We start on the target, with a patch made mostly of helix surface. Part of it is greasy, with leucines, isoleucines and a phenylalanine; around that sit serines, threonines and histidines, and a few charged side chains. A short strand and some loops complete the surface that the binder covers.

The target is an AAA family ATPase from Flavobacteriaceae, and the chain here may be only one domain of it. AAA ATPases use the energy of ATP hydrolysis to do mechanical work on other molecules. Nothing you will hear about structure or binding was measured: all of it is computed, and whether any of these designs binds in reality is unknown.

Target sequence: MVLKRPILIAVFGLPGTGKTTFASFLASHLGIKHYNTDIIRSFRGKSHKYDDQNKILIYNEMLRLTRLELDRGKSTIVDATFYKRELREKFKDLAKEFGFIVKWIEVCAEAESVKKRISKKRLYSEADYPVYQKIKEQFDPMEEEYLQVFTDREEFPDLVDKVIKFLEQ

Starting binder: MSKKEKIKELLERIEQLMKDLAKRIIDPEVAAIEALSLAQQILHINKIEPEEPGIIDPKALKKLYEKYLKEVKQ

Backbone model:
């Protein structure tokens, strides 16, 4: 499937919801690039570095990579928690600069499903359940129109179909 | 597109990145991050989740690559 217009696709959500796994599936389906803060943080040797200064640096790196792709006229998926309004505004401003539409997709799962996923993997970072709760409490309300998809209710192909309809609106 | 076809496409994109890097057409850090993202996609299509976010398991990736090569030659 090829997108009919240039779109910056922002996939967001709390840790443990299957956000990056879904974003990866979506990227492979659409044949477009997928940048995520987890890969960038790991590449920069900053695993477990979630303080405000390092978070800003990682998001700025993702912004720089995204700028390169938008400058080429290419749709791109960016994938992060995006829980602070300021971080969302940076990507909206970037998209506006290049005439791209931004589409926000929240990846959701029930708290019990998140808890089960985290306990099975024994994650040692921000994907831990206390981190999930902290980010949930600090999540700035969305001012943007967004689509919710629930990874614990539907299979990925069905979720992709919903996303494609949303992207084409 | 089948899972096998998606994996083939992703591997070809990694190969093209390496060619572009060798020709100095792409920034080395950009190429590295993009290659890691493509590797992450390959692992996720095969339901292989990382032990830590953003970490690519090279043994798991190598095993999938070897399986792919065997299947393509048949």
């Amino acid at each position: 499937m090829v997108l009919k217009r240039p779109i910056l696709i922002a996939v967001f959500g709390l840790p443990g919801t299957g956000k990056t796994t879904f974003a990866s599936f979506l990227a492979s389906h659409l044949g477009i690039k997928h940048y995520n803060t987890d890969i960038i943080r790991s590449f920069r040797g900053k695993s477990h570095k979630y303080d405000d200064q390092n978070k800003i640096l990682i998001y700025n790196e993702m912004l720089r990579l995204t700028r390169l792709e938008l400058d080429r006229g290419k749709s791109t998926i960016v994938d992060a928690t995006f829980y602070k309004r300021e971080l969302r505004e940076k990507f909206k401003d970037l998209a506006k600069e290049f005439g791209f539409i931004v589409k926000w997709i929240e990846v959701c799962a029930e708290a019990e499903s998140v808890k089960k996923r985290i306990s099975k993997k024994r994650l040692y970072s921000e994907a831990d359940y206390p981190v999930y709760q902290k980010i949930k409490e600090q999540f700035d309300p969305m001012e943007e129109e967004y689509l919710q998809v629930f990874t614990d209710r539907e299979e990925f192909p069905d979720l992709v179909d919903k996303v494609i309809k949303f992207l084409e609106q | 597109m089948s899972k096998k076809e998606k994996i083939k496409e992703l591997l070809e994109r990694i190969e093209q990145l390496m060619k572009d890097l060798a020709k100095r057409i792409i920034d080395p850090e950009v190429a590295a991050i993009e290659a890691l993202s493509l590797a992450q996609q390959i692992l996720h299509i095969n339901k292989i989740e990382p032990e830590e976010p953003g970490i690519i398991d090279p043994k798991a990736l190598k095993k999938l690559y070897e399986k792919y090569l065997k299947e393509v030659k048949q």

The binder is a 74-residue minibinder. Its second helix, roughly E29 to H44, runs across the patch. E29, A32, I33 and L36 all meet the target's F43, while further along Q41 and H44 reach S24. A loop follows, where E49, E52, P53 and I56 add contacts. The first helix lies closer to the edge, near the target's S28 and H29. Each variant is compared with the current lead, which at this point is the starting design.

## E29Q

E29 sits at the start of the binder's second helix. It lies against the target's F43 and forms a salt bridge with the target's R44. Glutamine is almost the same size but carries no charge. The predicted effect of E29Q on binding is negative, and the starting design stays the lead. The model offers no placement of Q29 that we can trust, so there are no new contacts to read. The likely reason is the lost charge: a neutral side chain cannot pair with R44 in a salt bridge.

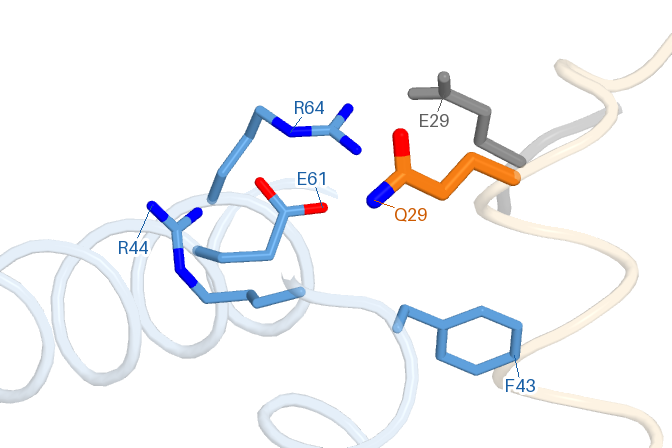
Close-up of E29Q, with the old side chain in gray, the new one in orange and the target's F43, R44, E61 and R64 in blue. These views use one predicted model apiece and draw its polar contacts as dashes; the text follows the consensus of the predictions, so the two can differ.

## E29L

Same position, same starting contacts with F43 and R44, but now the mutation brings in a greasy side chain. For E29L, predicted binding to the target is much lower, and the lead is unchanged. Again the model does not settle on a reliable pose. Leucine could in principle suit F43, but it has neither charge nor polarity to offer R44, which probably matters more.

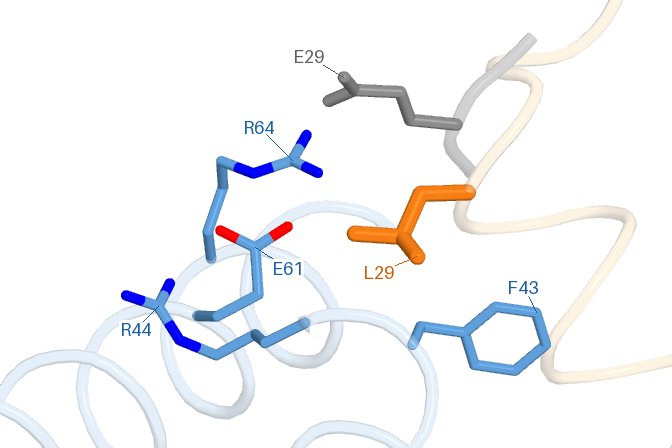
Close-up of E29L beside the target's F43, R44, E61 and R64.

## S37R

Now to the middle of the second helix. The side chain of S37 hydrogen-bonds to the backbone of the target's H34. The mutation swaps this small residue for a long, positively charged one. Consider S37R, which tends to worsen binding by a large margin in the predictions. We keep the starting design. No dependable pose comes out for R37, but its size is a plausible problem where a serine had fitted closely.

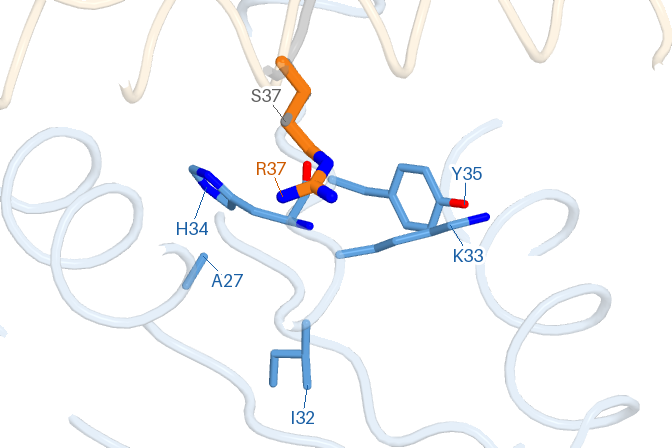
Close-up of S37R, laid onto the earlier design's pose, with the target's A27, I32, K33, H34 and Y35.

## V30F

V30 is one residue along from E29, and its side chain rests on the target's L65. Phenylalanine is also hydrophobic, only much larger and aromatic. V30F is predicted to render the binder far less potent at binding the target than the current lead, so valine stays. The variant's pose is too uncertain to interpret contact by contact. Since the greasy character is kept, the added bulk is the likelier culprit.

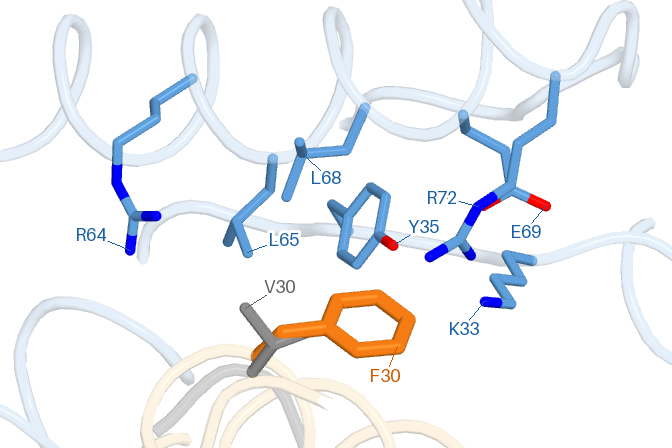
Close-up of V30F, laid onto the earlier design's pose, with the target's K33, Y35, R64, L65, L68, E69 and R72.

## E51W

We move to the loop after the second helix. E51 does little here, just grazing the target's L123. The mutation replaces a charged side chain with a large aromatic one. Following E51W, binding to the target is predicted to be reduced, and the variant is set aside. The model gives no firm position for W51, and the contacts of E51 were too slight to explain the loss.

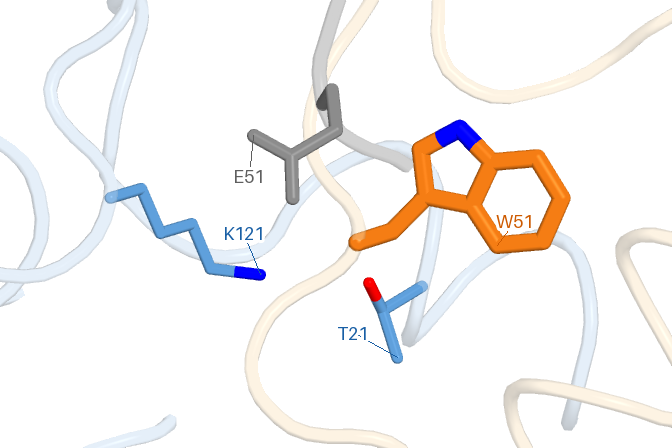
Close-up of E51W, laid onto the earlier design's pose, with the target's T21 and K121.

## K6L

Next, the first helix. K6 lies near the target's S28 and H29 with only glancing contact to either. Leucine is shorter, uncharged and hydrophobic. The grip of the K6L variant on the target tightens, by prediction, and it becomes the current lead. L6 now rests properly against S28. Elsewhere, the binder's E49 loses its salt bridge with the target's K121, yet the variant still comes out ahead. A greasy side chain may simply suit this spot better than a charged one.

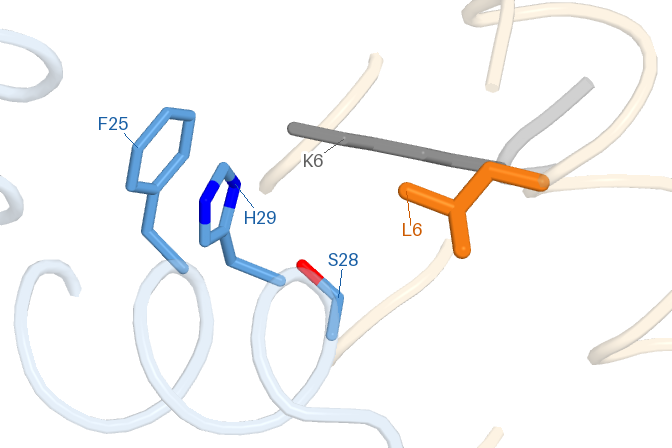
Close-up of K6L with the target's F25, S28 and H29.

## I33W

From here the lead carries L6. Back on the second helix, I33 touches two hydrophobic residues of the target, F43 and L65. Tryptophan offers a much larger aromatic surface to the same neighbors. The predicted effect of I33W on binding is strongly negative, and the lead keeps its isoleucine. No trustworthy pose emerges. As the new residue is still largely hydrophobic, its size is the likely difficulty.

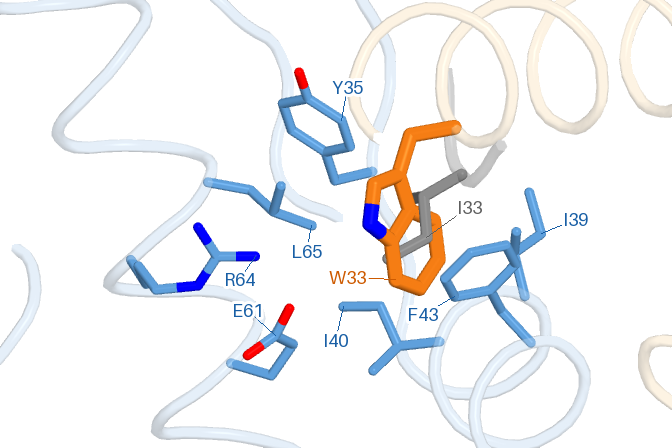
Close-up of I33W with the target's Y35, I39, I40, F43, E61, R64 and L65.

## E52I

E52 is in the loop, hydrogen-bonded to the target's H48. Isoleucine cannot make that bond with its side chain, though it can offer a hydrophobic surface. For E52I, predicted binding to the target is steady. The lead is not replaced, so E52 remains. The new I52 leans on the target's L123 instead. It looks like a trade, one polar contact for one greasy contact, with about equal value.

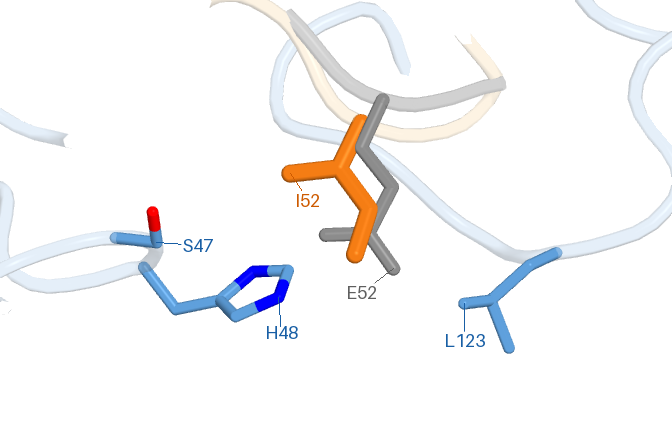
Close-up of E52I with the target's S47, H48 and L123.

## R13Y

R13 is on the first helix and skims the target's G31, I32 and K33. The mutation gives up a positive charge for an aromatic ring with a hydroxyl. Consider R13Y, which tends to worsen binding, and by a lot, according to the predictions. R13 stays in the lead. The model cannot place Y13 with confidence, and the faint contacts made by the arginine do not account for so large a drop.

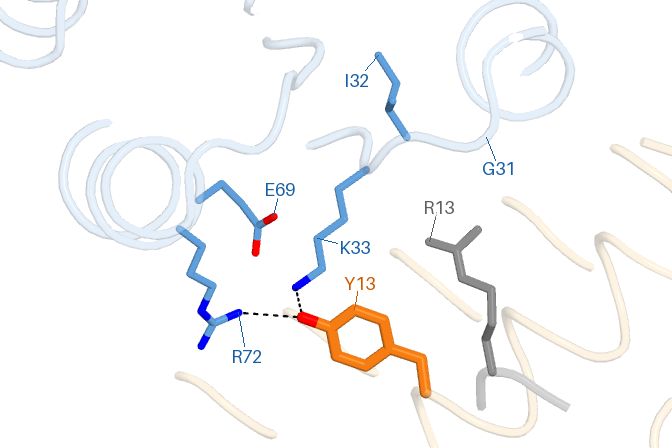
Close-up of R13Y with the target's G31, I32, K33, E69 and R72.

## S37G

We return to S37, whose side chain bonds to the backbone of the target's H34. Arginine was the large replacement; glycine is the smallest possible one. S37G is predicted to render the binder less potent at binding the target than the current lead, which therefore keeps its serine. G37 has only a fleeting contact with the target's I39, and the binder's I56 loses its own packing against I39. With no side chain, glycine cannot replace the serine's hydrogen bond, a probable part of the cost.

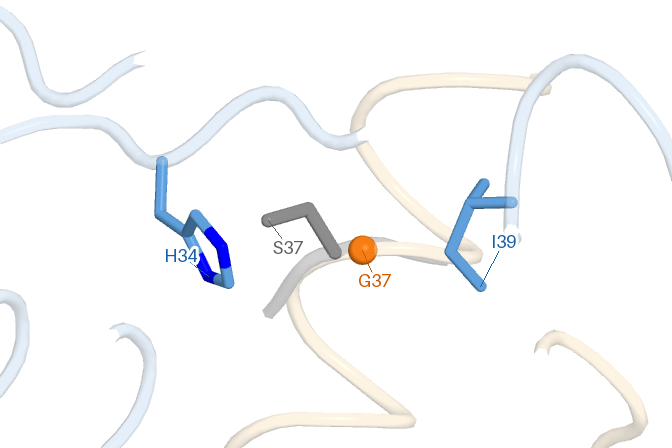
Close-up of S37G with the target's H34 and I39.

## L6E

L6 is the leucine now in the lead, seated against the target's S28. This mutation puts a charge back at the position, negative this time where the original lysine was positive. Following L6E, binding to the target is predicted to be greatly reduced, and leucine is retained. No credible pose is found for E6. Of the three residues seen here, the hydrophobic one ranks above both charged ones, which suggests that charge is poorly suited to this spot.

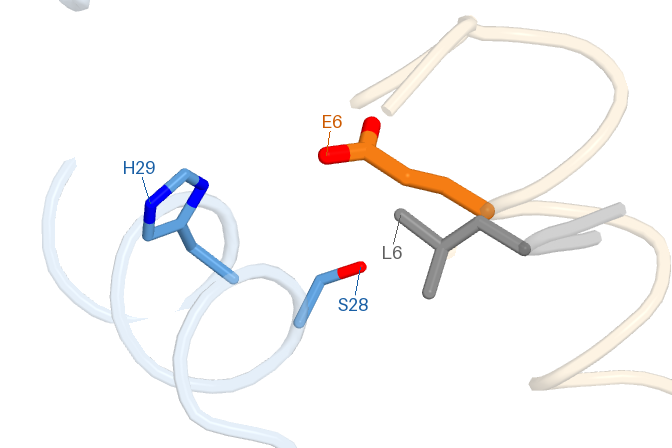
Close-up of L6E with the target's S28 and H29.

## I45L

I45 sits at the end of the second helix, just brushing the target's S28. Leucine has the same number of atoms and the same greasy character, but branches differently. The grip of the I45L variant on the target is predicted to tighten, and it takes over as the current lead. L45 now packs against both F25 and S28 of the target, while the binder's L6 gains contact with H29. The change of shape probably lets the side chain meet its neighbors more fully.

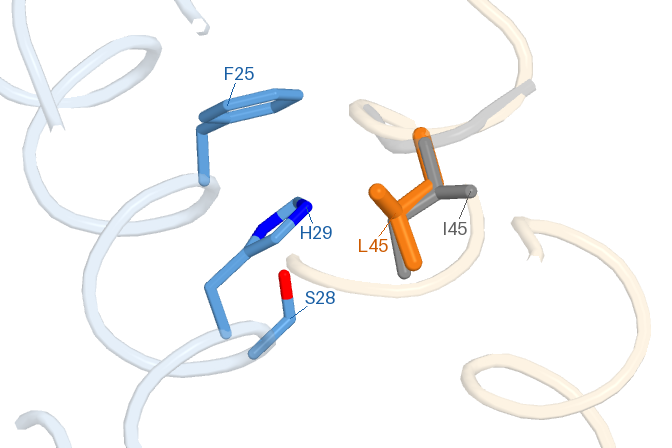
Close-up of I45L with the target's F25, S28 and H29.

## Q41S

The lead now has L6 and L45. Q41, on the second helix, packs against the target's S24 and A27, and its side chain hydrogen-bonds to the backbone of S28. Serine is polar too, but shorter. The predicted effect of Q41S on binding is strongly negative, so glutamine stays. S41 manages only light touches on S24, S28 and H34. L6 also loses H29, and L45 loses S28. The shorter side chain probably cannot reach what glutamine reached.

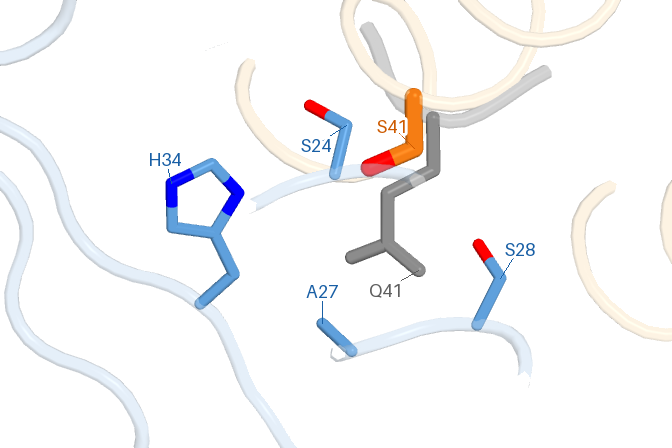
Close-up of Q41S with the target's S24, A27, S28 and H34.

## L10H

L10 lies on the first helix and has only marginal contact with the target's S28. Histidine is polar and can hydrogen-bond. For L10H, predicted binding to the target is far lower, and the lead stands. Yet H10 both packs against S28 and hydrogen-bonds to it. The binder's I33 also gains Y35, and Q41 gains a hydrogen bond to S28. Against that, L6 loses H29, H44 loses T20 and E52 loses its bond to H48. This mixed tally does not explain so large a drop.

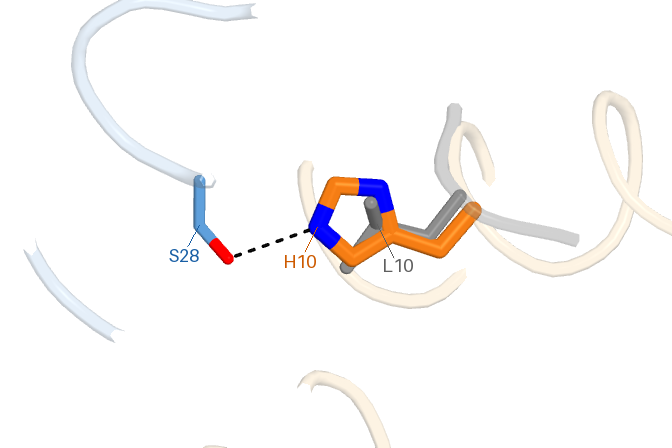
Close-up of L10H with the target's S28.

## Q41N

Back to Q41, with its packing on the target's S24 and A27 and its bond to the backbone of S28. Asparagine keeps the same amide group on a shorter side chain. Consider Q41N, which tends to worsen binding severely in the predictions; Q41 remains. N41 hydrogen-bonds to S24 and H34 and packs on S24, but the contact with A27 and the bond to the S28 backbone are gone. Elsewhere H44 gains a bond to T21 and E49 a salt bridge with K121, while L6 loses H29, Q40 loses its bond to N36 and H44 loses T20. As with serine, lost length is a reasonable suspect.

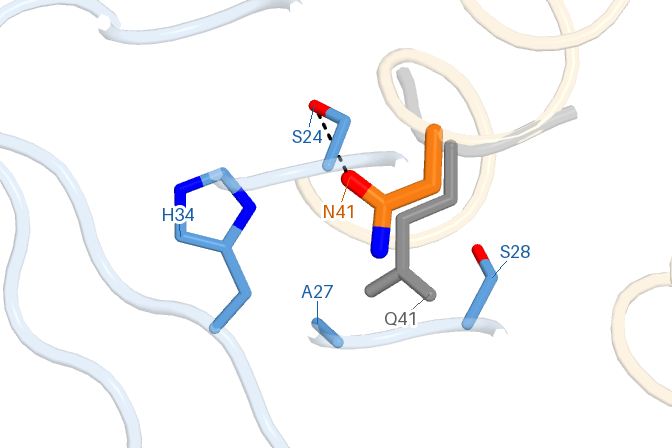
Close-up of Q41N with the target's S24, A27, S28 and H34.

## Q41L

One more mutation at this position, against the same contacts with S24, A27 and the S28 backbone. Leucine is close to glutamine in bulk but has no polar group. Q41L is predicted to render the binder far less potent at binding the target than the current lead, and glutamine holds its place. The model reaches no reliable pose. Here the missing polarity is the likely reason, since leucine's side chain cannot hydrogen-bond to the S28 backbone.

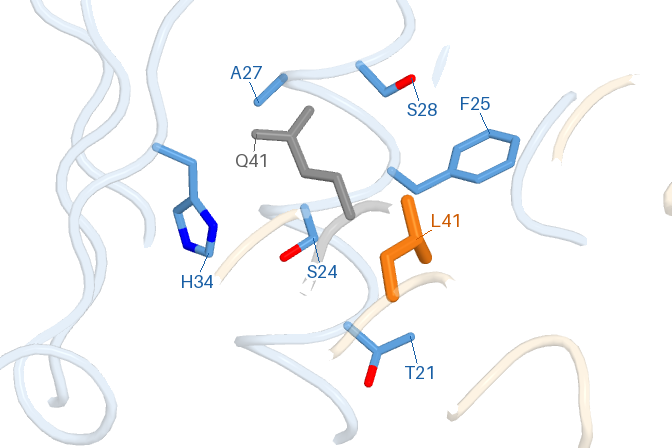
Close-up of Q41L with the target's T21, S24, F25, A27, S28 and H34.

## I55F

I55 is in the loop, only lightly in contact with the target's S42 and S47. Phenylalanine is a larger, aromatic hydrophobic residue. Following I55F, binding to the target is predicted to be enhanced, and this variant becomes the current lead. Oddly, F55 shows no more contact than before: it just brushes S42. The contacts leave this gain unexplained.

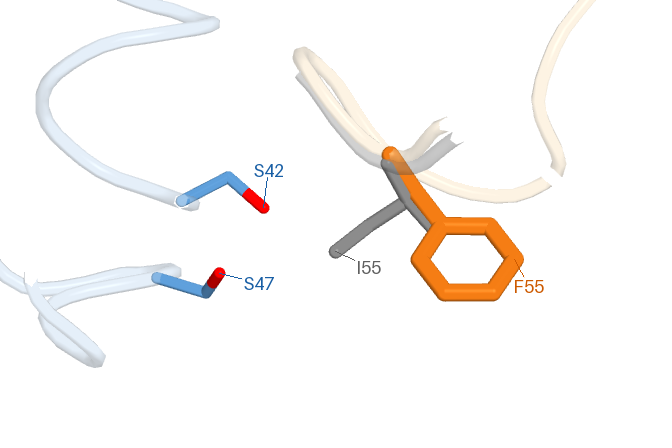
Close-up of I55F with the target's S42 and S47.

## L36R

L36, on the second helix, packs against the target's I39 and F43, both hydrophobic. Arginine is longer and positively charged. The grip of the L36R variant on the target is predicted to loosen greatly, so the lead keeps its leucine. R36 still packs on I39 and F43, and even adds a hydrogen bond to S42. But the binder's E52 loses its bond to H48, and I56 loses I39. Placing a charge among greasy neighbors is probably costly here.

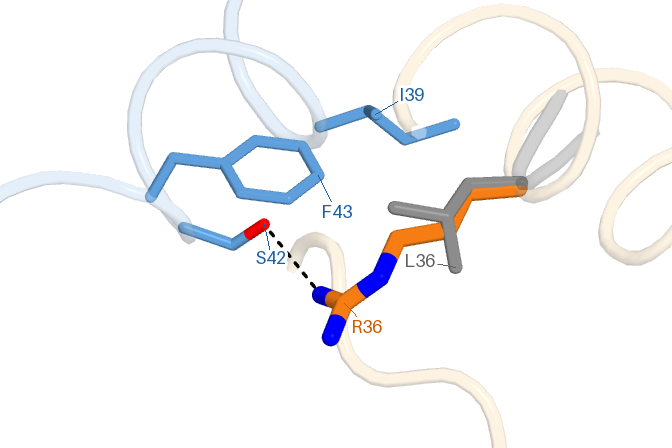
Close-up of L36R with the target's I39, S42 and F43.

## The best design

The overall best is therefore the I55F variant, which carries K6L/I45L/I55F relative to the start. It is predicted to bind far better than the starting design, and its modelled interface is confident.

Final binder: MSKKELIKELLERIEQLMKDLAKRIIDPEVAAIEALSLAQQILHLNKIEPEEPGFIDPKALKKLYEKYLKEVKQ

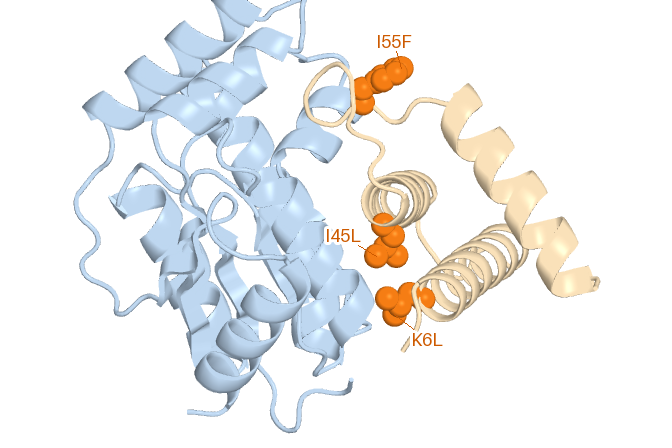
The whole final complex, with the target in pale blue, the binder in pale orange and the side chains that differ from the start shown as orange spheres.

## What this target wants

The second helix carries most of the interface. At its start, the predictions favor an acid at position 29, facing the target's R44; both neutral replacements lose. Positions 30 and 33 meet L65, and 33 also meets F43. They favor mid-sized aliphatic side chains, and the large aromatics tried there do badly. Position 36 favors leucine over arginine beside I39 and F43.

Position 37 favors serine, small but able to hydrogen-bond to the H34 backbone: arginine and glycine both fall short. Position 41 is the most thoroughly tested. Glutamine appears to need both its length and its polarity, as serine, asparagine and leucine all rank far behind it.

Near S28 and H29, position 6 favors leucine over lysine or glutamate, and position 45 favors leucine over isoleucine. In the loop, position 52 accepts glutamate or isoleucine about equally, position 55 favors phenylalanine for reasons the contacts do not show, and tryptophan at 51 is best avoided. On the first helix, L10 and R13 are better left alone, though their contacts do not tell us why.

One last caution: L10H and L36R both add hydrogen bonds and still lose heavily. On this surface, the predictions favor side chains that suit their surroundings over a simple gain in contacts.